The starting design was an 84-residue helical minibinder that lay with its first two helices against its target, a DUF6883 domain-containing protein from Bacillota.

Target sequence: MENYLLNNKHPEGKSKAKFLKDVLGYKSGDGKILHDNLVKAVLNKKPVKVENTSYRIKNTYKIKLVGKNNKEITANVVCIFQKDSGKTKYRIITVYPDKR

Starting binder sequence: SRAILEAMIKILKNIEEPLAGFAMGTGDAELSDLSQRLQRLIDRIIRAVETGRGSVEELQREAARLLSEIRPTTARVIERLANQ

Predicted structure:
């Protein structure tokens, strides 16, 4: 998932990958560090939207994500976590810039 | 109809969930792209159920097309891992 967000070959992923790379420094192959930093950024935060169905729970967060190599660089992002029916853990679905 | 859409959600989630885990574990960009596209399709179908709007035929065609890409991509990634 995180490596898709860093892949610049797909039209939708290309825009997100460019943002993550050019603004925050996350390159292809940085999926784990991106994941860990997103988990840290949402820790103890309330989601701005919860979509609960019998199929899955989807939590949307608006948070600041730190740069890979420079924690003083931050960007406001929308990050979506999902817990599927029958599972105990949330997983990251997508991340994109929070444009307001 | 609603029943068809609900069956599609269950079938597609059973494919999407392990696909997402495999994409994460391998770091493969093509699998990650397919996983995201399947996730978005599932969300569209869920919304179609909730609103009663949307074309069942269009959603079925998109599902078939996406599944036809997933199988060979998965096979290619498995073969690549077997050569390591």
């Amino acid at each position: 998932m995180e490596n898709y967000l860093l892949n610049n070959k797909h039209p939708e992923g290309k825009s997100k990958a460019k943002f993550l790379k050019d603004v925050l420094g996350y390159k292809s192959g940085d999926g784990k560090i991106l994941h860990d930093n997103l988990v840290k950024a949402v820790l103890n935060k309330k989601p701005v939207k919860v979509e609960n169905t019998s199929y899955r729970i989807k939590n949307t967060y608006k948070i600041k994500l730190v740069g890979k190599n420079n924690k003083e660089i931050t960007a406001n992002v929308v990050c979506i976590f999902q817990k599927d029916s029958g599972k105990t853990k949330y997983r990251i679905i997508t991340v994109y810039p929070d444009k307001r | 109809s609603r029943a068809i859409l609900e069956a599609m959600i269950k079938i597609l989630k059973n494919i999407e969930e392990p696909l997402a885990g495999f994409a994460m574990g391998t770091g493969d960009a093509e699998l990650s792209d397919l996983s995201q596209r399947l996730q978005r399709l599932i969300d569209r179908i869920i919304r179609a159920v909730e609103t009663g709007r949307g074309s069942v035929e269009e959603l079925q065609r998109e599902a078939a097309r996406l599944l036809s890409e997933i199988r060979p991509t998965t096979a290619r990634v498995i073969e690549r891992l077997a050569n390591q």

On binder helix 1, Ile9 and Lys13 rested against the target's Tyr55, while Lys13, Glu16 and Glu17 formed salt bridges with the target's Asp84, Arg91 and Lys87, respectively. Helix 2 ran from the target's Tyr4 and His10, past its Glu12 and Ile93, to its Tyr55, Arg56 and Lys58. All structures and changes in binding described here were computed, and none was measured. Each variant carried one or more swaps in the binder and was compared with the baseline, the best design up to that point.

## Aspartate 43 to threonine

Swapping aspartate 43 to threonine left predicted affinity about the same. On helix 2, Asp43 had formed salt bridges with the target's Arg56 and Lys58. In a shifted pose, Thr43 and binder Gln39 hydrogen-bonded to that arginine, perhaps offsetting the lost charge. The starting design remained the baseline.

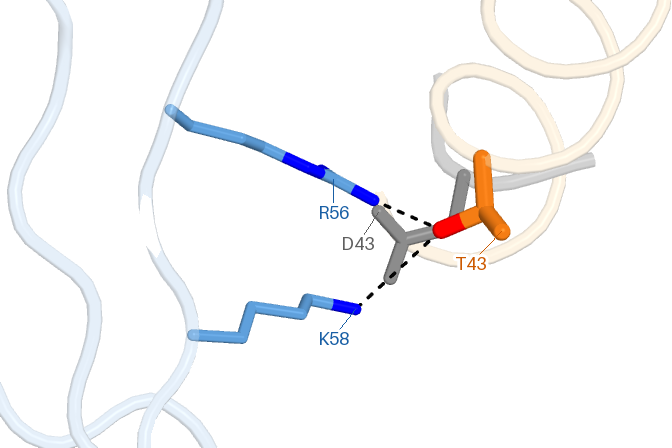
Aspartate 43 to threonine beside target Arg56 and Lys58, with the old side chain gray, the new one orange and target residues blue. Throughout, dashed lines are the polar contacts of just the one model drawn; the text counts only contacts that most of the models share.

## Glutamate 16 to methionine

Changing glutamate 16 to methionine was predicted to impair binding. On helix 1, Glu16 had paired with the target's Arg91, despite lying near its like-charged Asp84. The variant could not be placed reliably, but losing the salt bridge plausibly outweighed any relief from repulsion.

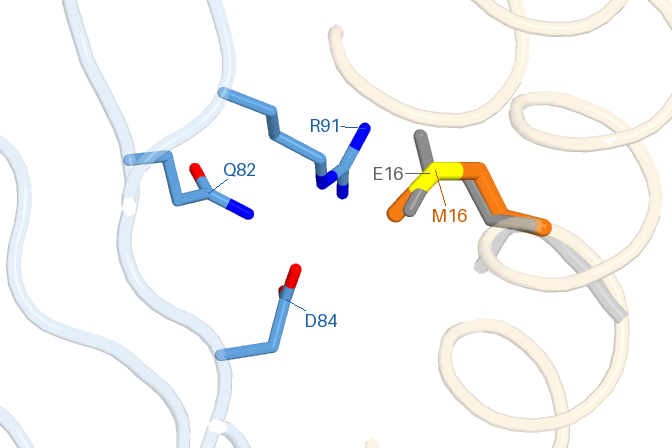
Glutamate 16 to methionine, laid onto the baseline pose, with target Gln82, Asp84 and Arg91.

## Aspartate 43 to glutamine

Predicted affinity fell sharply on swapping aspartate 43 to glutamine, and no dependable pose emerged. Lost attraction to the target's Arg56 and Lys58 seemed only part of the reason, since neutral threonine had been tolerated. The longer glutamine may also have fitted poorly.

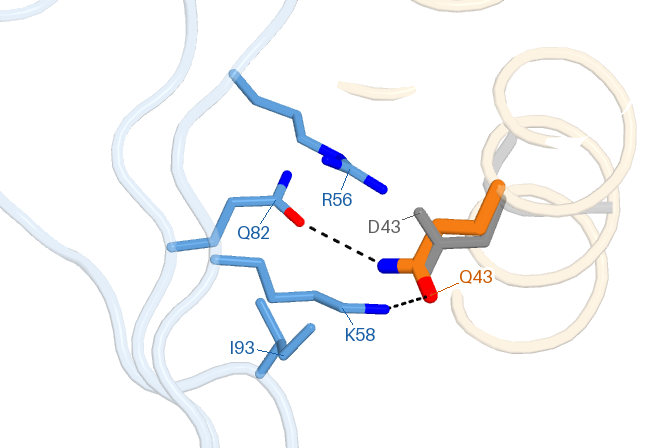
Aspartate 43 to glutamine, with target Arg56, Lys58, Gln82 and Ile93.

## Glutamine 36 to serine, isoleucine 46 to arginine

Combining glutamine 36 to serine with isoleucine 46 to arginine gave a far poorer predicted binder, of uncertain placement. On helix 2, Gln36 had touched the target's Tyr4, and Ile46 its Tyr55 and Arg56. Serine would have less reach, and arginine would bring positive charge to an already basic patch, but neither swap was tested alone.

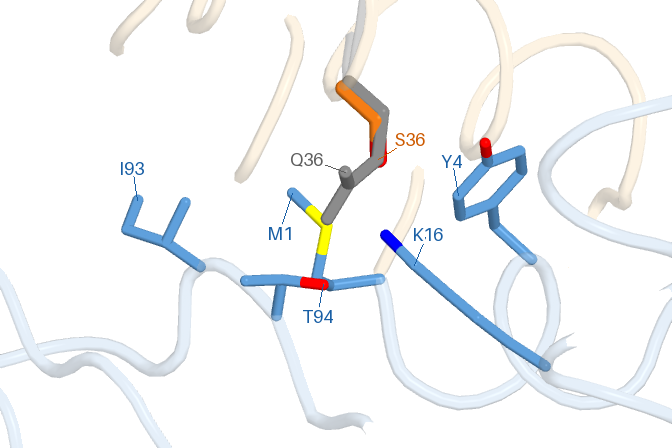
Glutamine 36 to serine, overlaid on the baseline pose, with target Met1, Tyr4, Lys16, Ile93 and Thr94.

## Aspartate 43 to lysine

The swap of aspartate 43 to lysine was predicted to diminish binding greatly. It put a positive side chain where an acid had engaged the target's Arg56 and Lys58. Repulsion was a likely cause, although no trustworthy structure was available to show it.

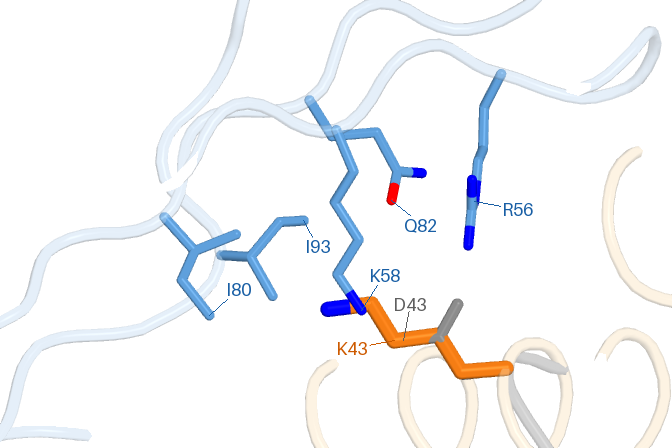
Aspartate 43 to lysine, laid onto the baseline pose, with target Arg56, Lys58, Ile80, Gln82 and Ile93.

## Alanine 23 to tryptophan, aspartate 43 to glutamine

A variant carrying alanine 23 to tryptophan and aspartate 43 to glutamine was predicted to bind much more weakly. Ala23, on helix 1, had only grazed the target's Met1, and the new contacts could not be established. Gln43 had been very costly alone, and the added aromatic ring did not rescue it.

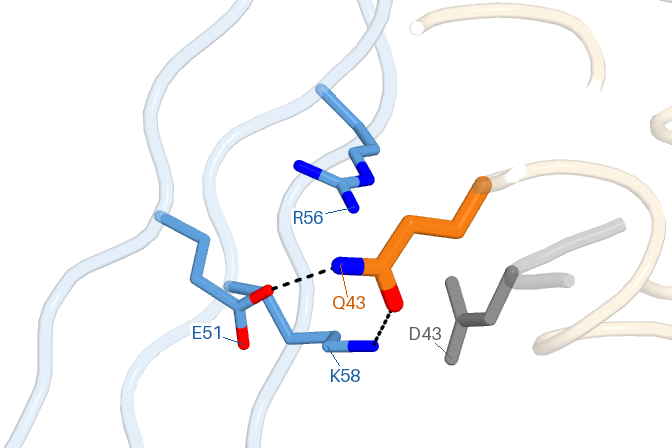
Aspartate 43 to glutamine, with target Glu51, Arg56 and Lys58.

## Glutamate 16 to tyrosine

With glutamate 16 changed to tyrosine, predicted affinity fell steeply, and the binder's position became unclear. Like methionine, tyrosine could not keep the salt bridge to the target's Arg91. Its rigid, bulky ring may have been harder still to accommodate among charged neighbours.

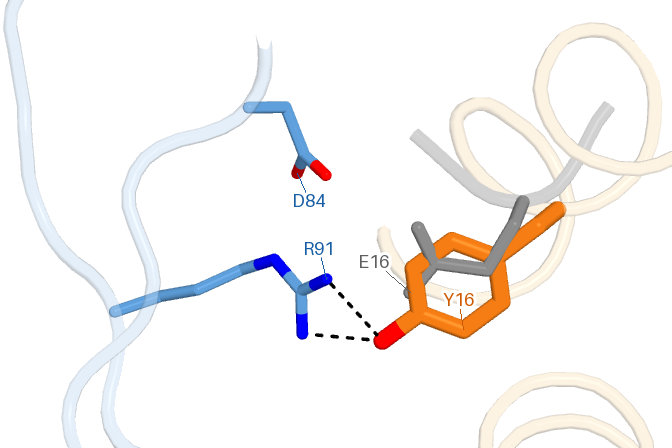
Glutamate 16 to tyrosine, with target Asp84 and Arg91.

## Isoleucine 46 to asparagine

Swapping isoleucine 46 to asparagine was predicted to impair binding severely. Isoleucine had offered a nonpolar surface to the target's Tyr55 and Arg56. A small polar amide, also less suited to a helix, probably could not replace it, though the variant's own contacts were unresolved.

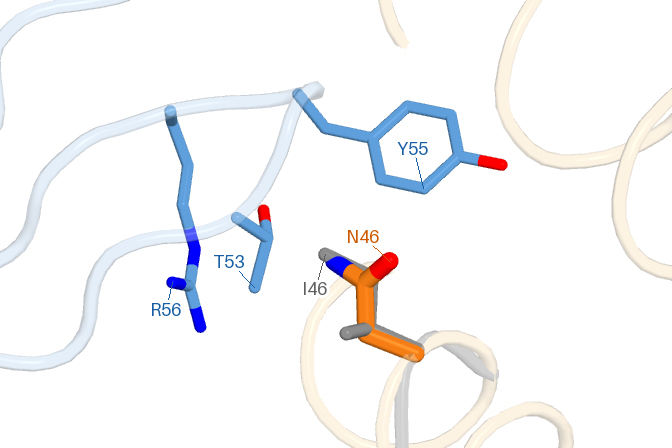
Isoleucine 46 to asparagine, superposed on the baseline pose, with target Thr53, Tyr55 and Arg56.

## Alanine 29 and glutamine 36 to methionine

Together, alanine 29 to methionine and glutamine 36 to methionine made little difference to predicted binding. On helix 2, Met29 lay against the target's Asn7, which alanine had only brushed, and Met36 reached the target's Met1 while keeping contact with its Tyr4. The extra packing brought no evident benefit, and neither swap was kept.

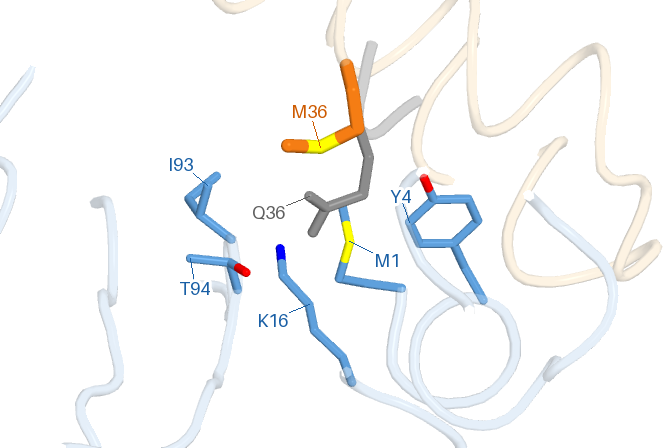
Glutamine 36 to methionine, with target Met1, Tyr4, Lys16, Ile93 and Thr94.

## Glutamate 16 to aspartate, glutamine 39 to serine

Pairing glutamate 16 to aspartate with glutamine 39 to serine produced a poorer predicted binder without a reliable pose. Both swaps shortened a side chain. Asp16 may have fallen short of the target's Arg91, or Ser39 of its Ile93, but the effects could not be separated.

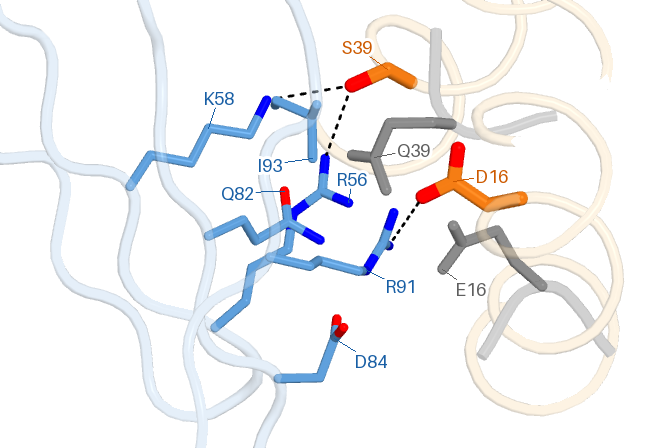
Glutamine 39 to serine and glutamate 16 to aspartate, with target Arg56, Lys58, Gln82, Asp84, Arg91 and Ile93.

## Alanine 23 to tyrosine

Predicted affinity held roughly steady after the swap of alanine 23 to tyrosine. Where alanine had scarcely reached the target's Met1, the new ring settled against its Tyr4 and the binder shifted. The position evidently had room for bulk without rewarding it, and the baseline kept alanine.

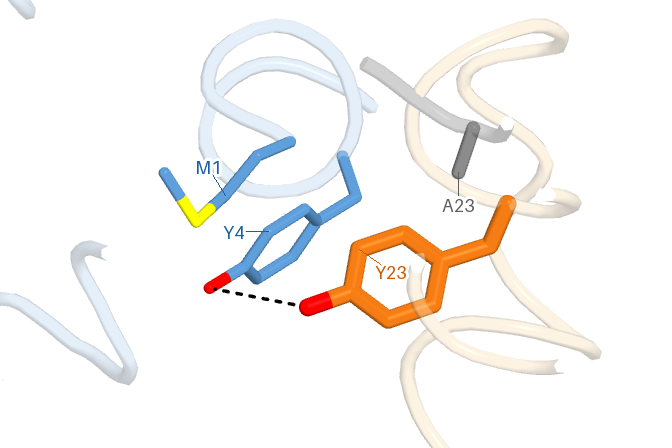
Alanine 23 to tyrosine, with target Met1 and Tyr4.

## Aspartate 43 to isoleucine

Changing aspartate 43 to isoleucine made a much poorer predicted binder, whose placement was doubtful. Isoleucine is branched like the tolerated threonine but lacks its hydroxyl, which suggested that the target's Arg56 and Lys58 called for a polar partner here.

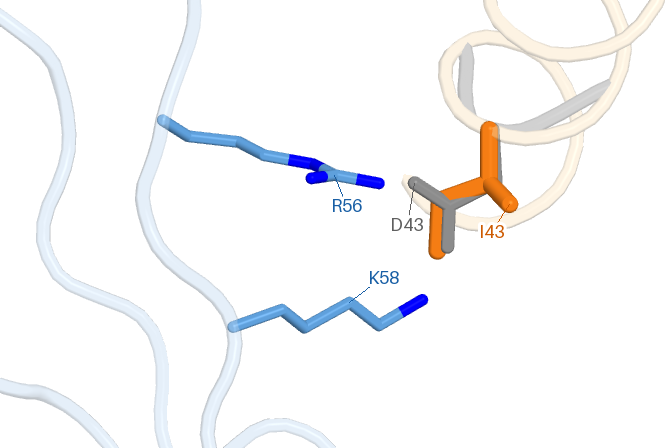
Aspartate 43 to isoleucine, laid onto the baseline pose, with target Arg56 and Lys58.

## Isoleucine 46 to proline

The swap of isoleucine 46 to proline was predicted to diminish binding drastically. No convincing complex resulted, but proline, like asparagine, presumably gave up the packing against the target's Tyr55 and Arg56. Lacking a backbone amide hydrogen, it may also have distorted helix 2.

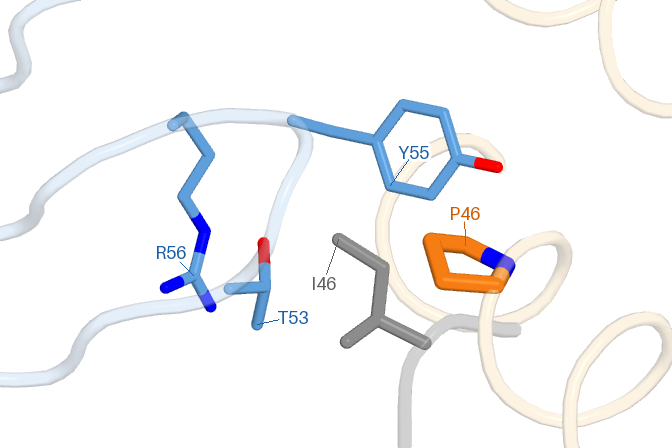
Isoleucine 46 to proline, with target Thr53, Tyr55 and Arg56.

## Alanine 29 to methionine, aspartate 43 to asparagine

Alanine 29 to methionine, joined with aspartate 43 to asparagine, caused a large fall in predicted affinity and left the pose unsettled. Asparagine lacked the charge that had engaged the target's Arg56 and Lys58. It was the likelier cause, as Met29 had been tolerated in another pairing, but it was never isolated.

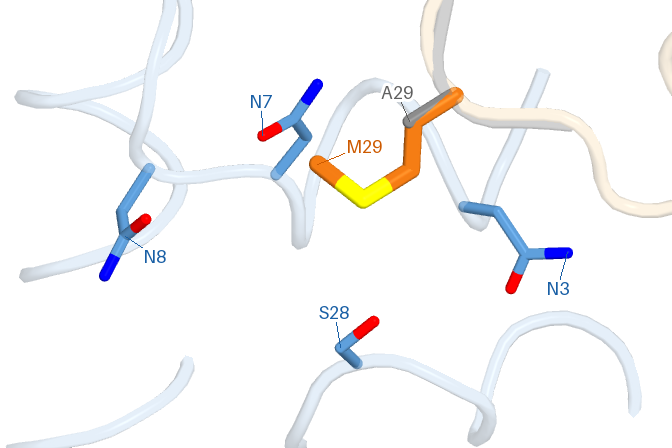
Alanine 29 to methionine, overlaid on the baseline pose, with target Asn3, Asn7, Asn8 and Ser28.

## Glutamine 36 to leucine, isoleucine 46 to asparagine

The variant with glutamine 36 to leucine and isoleucine 46 to asparagine was predicted to bind far more weakly. Whether Leu36 still met the target's Tyr4 could not be determined. Asn46 alone had caused a large loss, so disrupted packing on the target's Tyr55 and Arg56 may have sufficed.

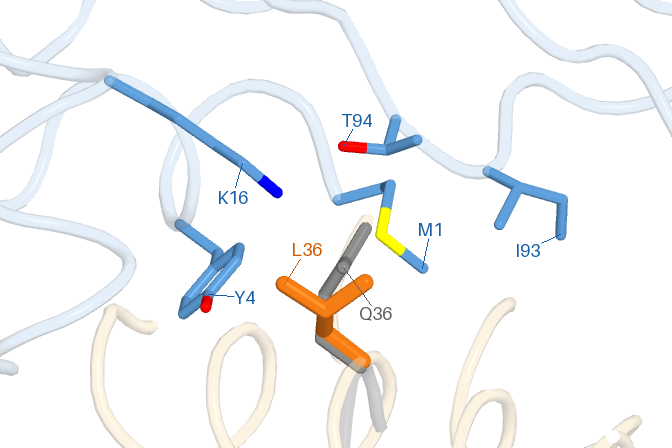
Glutamine 36 to leucine, superposed on the baseline pose, with target Met1, Tyr4, Lys16, Ile93 and Thr94.

## Alanine 20 to asparagine

Swapping alanine 20 to asparagine was predicted to boost binding greatly. On helix 1, alanine had made only glancing contact with the target's Arg91. Asn20 hydrogen-bonded to the backbone of the target's Ile92 and rested against its Ile93, suggesting that a short amide suited the accessible backbone of this strand.

The pose also shifted. Binder Lys13 moved its packing from target Tyr55 to Asp84, binder Glu17 moved from target Asp84 to Arg91, and the backbone of binder Thr26 gained a hydrogen bond to target Ser28. This resettling may have contributed to the gain. The variant became the baseline.

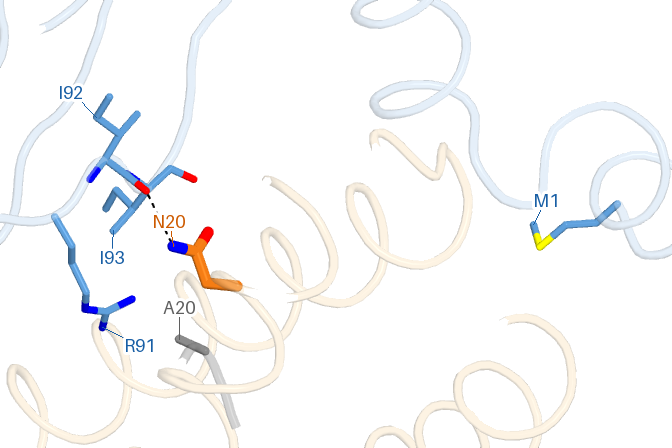
Alanine 20 to asparagine, with target Met1, Arg91, Ile92 and Ile93.

## Glutamate 17 to leucine

On the Asn20 baseline, glutamate 17 to leucine left predicted binding essentially unchanged. Leucine preserved this helix 1 contact with the target's Arg91, but removed both the salt bridge to its Lys87 and the like charge near its Asp84. Those effects may have cancelled, and Glu17 was retained.

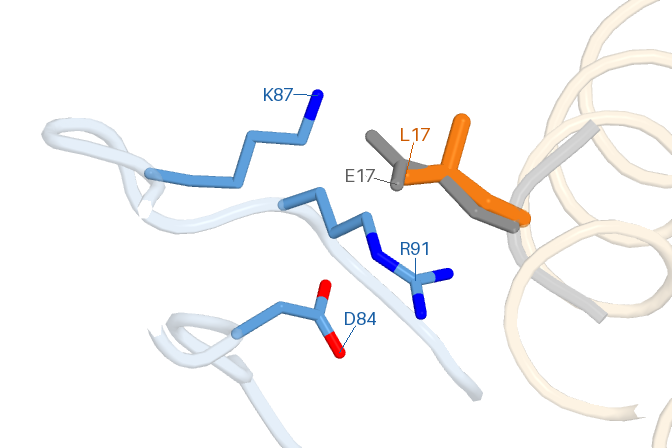
Glutamate 17 to leucine, with target Asp84, Lys87 and Arg91.

## Glutamate 69 to glutamine

Changing glutamate 69 to glutamine had no appreciable effect on predicted affinity. The position lay on helix 3, where neither side chain engaged the target consistently, so its charge probably mattered little. The swap was not carried forward.

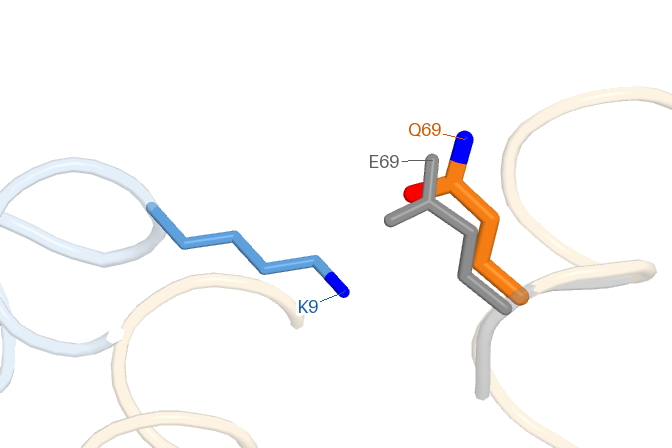
Glutamate 69 to glutamine, with target Lys9.

## Lysine 13 to methionine, glutamine 39 to asparagine

With lysine 13 to methionine and glutamine 39 to asparagine, the design was predicted to bind more tightly. On helix 1, Met13 gave up lysine's salt bridge to the target's Asp84 and hydrogen bond to its Tyr55 backbone, and lay against both residues. On helix 2, Gln39 had touched the target's Ile93 and bonded to its backbone. Asn39 instead hydrogen-bonded to the target's Arg56, Lys58 and Gln82, with its own backbone also bonding to that arginine.

Binder Ile42 and Ile46 also gained packing against target Arg56. A closer fit around this residue may have explained the rise, although neither swap could be credited separately. Both were kept.

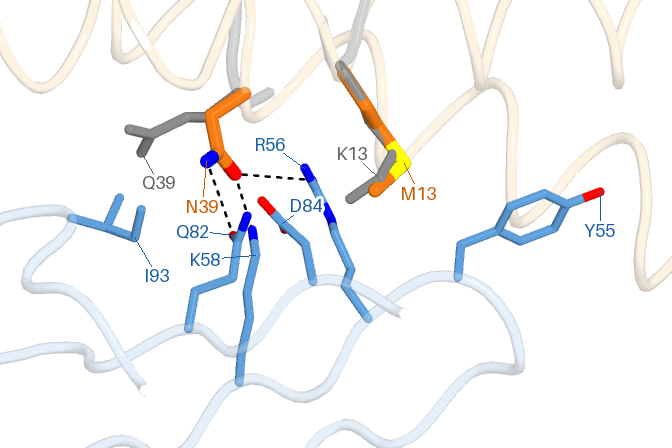
Lysine 13 to methionine and glutamine 39 to asparagine, with target Tyr55, Arg56, Lys58, Gln82, Asp84 and Ile93.

## The resulting design and the target's preferences

The best design overall carried Met13, Asn20 and Asn39. It was a far better predicted binder than the starting design, and its interface was modelled with confidence.

Final binder sequence: SRAILEAMIKILMNIEEPLNGFAMGTGDAELSDLSQRLNRLIDRIIRAVETGRGSVEELQREAARLLSEIRPTTARVIERLANQ

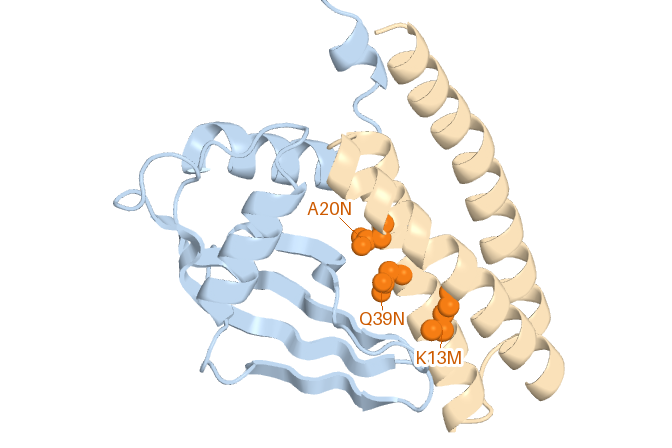
The whole final complex, with the target pale blue, the binder pale orange and the changed side chains Met13, Asn20 and Asn39 as orange spheres.

The predictions favored short polar side chains facing the target's strands. The clearest case was binder Asn20, which still lay against target Ile93 in the final complex, although its hydrogen bond to target Ile92 was no longer evident. Binder Met13 and Asn39 were favored as a pair, offering nonpolar surface to target Tyr55 and an amide to target Arg56, Lys58 and Gln82. The predictions also favored keeping glutamate at binder position 16 opposite target Arg91, aspartate or threonine at 43 beside target Arg56, and nonpolar isoleucine at 46 against target Tyr55 and Arg56.

The binder residues they disfavored were methionine or tyrosine at 16, glutamine, lysine or isoleucine at 43, and asparagine or proline at 46. Added packing near the target's amino terminus from positions 23, 29 and 36, like removal of the charge at 17 or 69, offered no clear predicted advantage.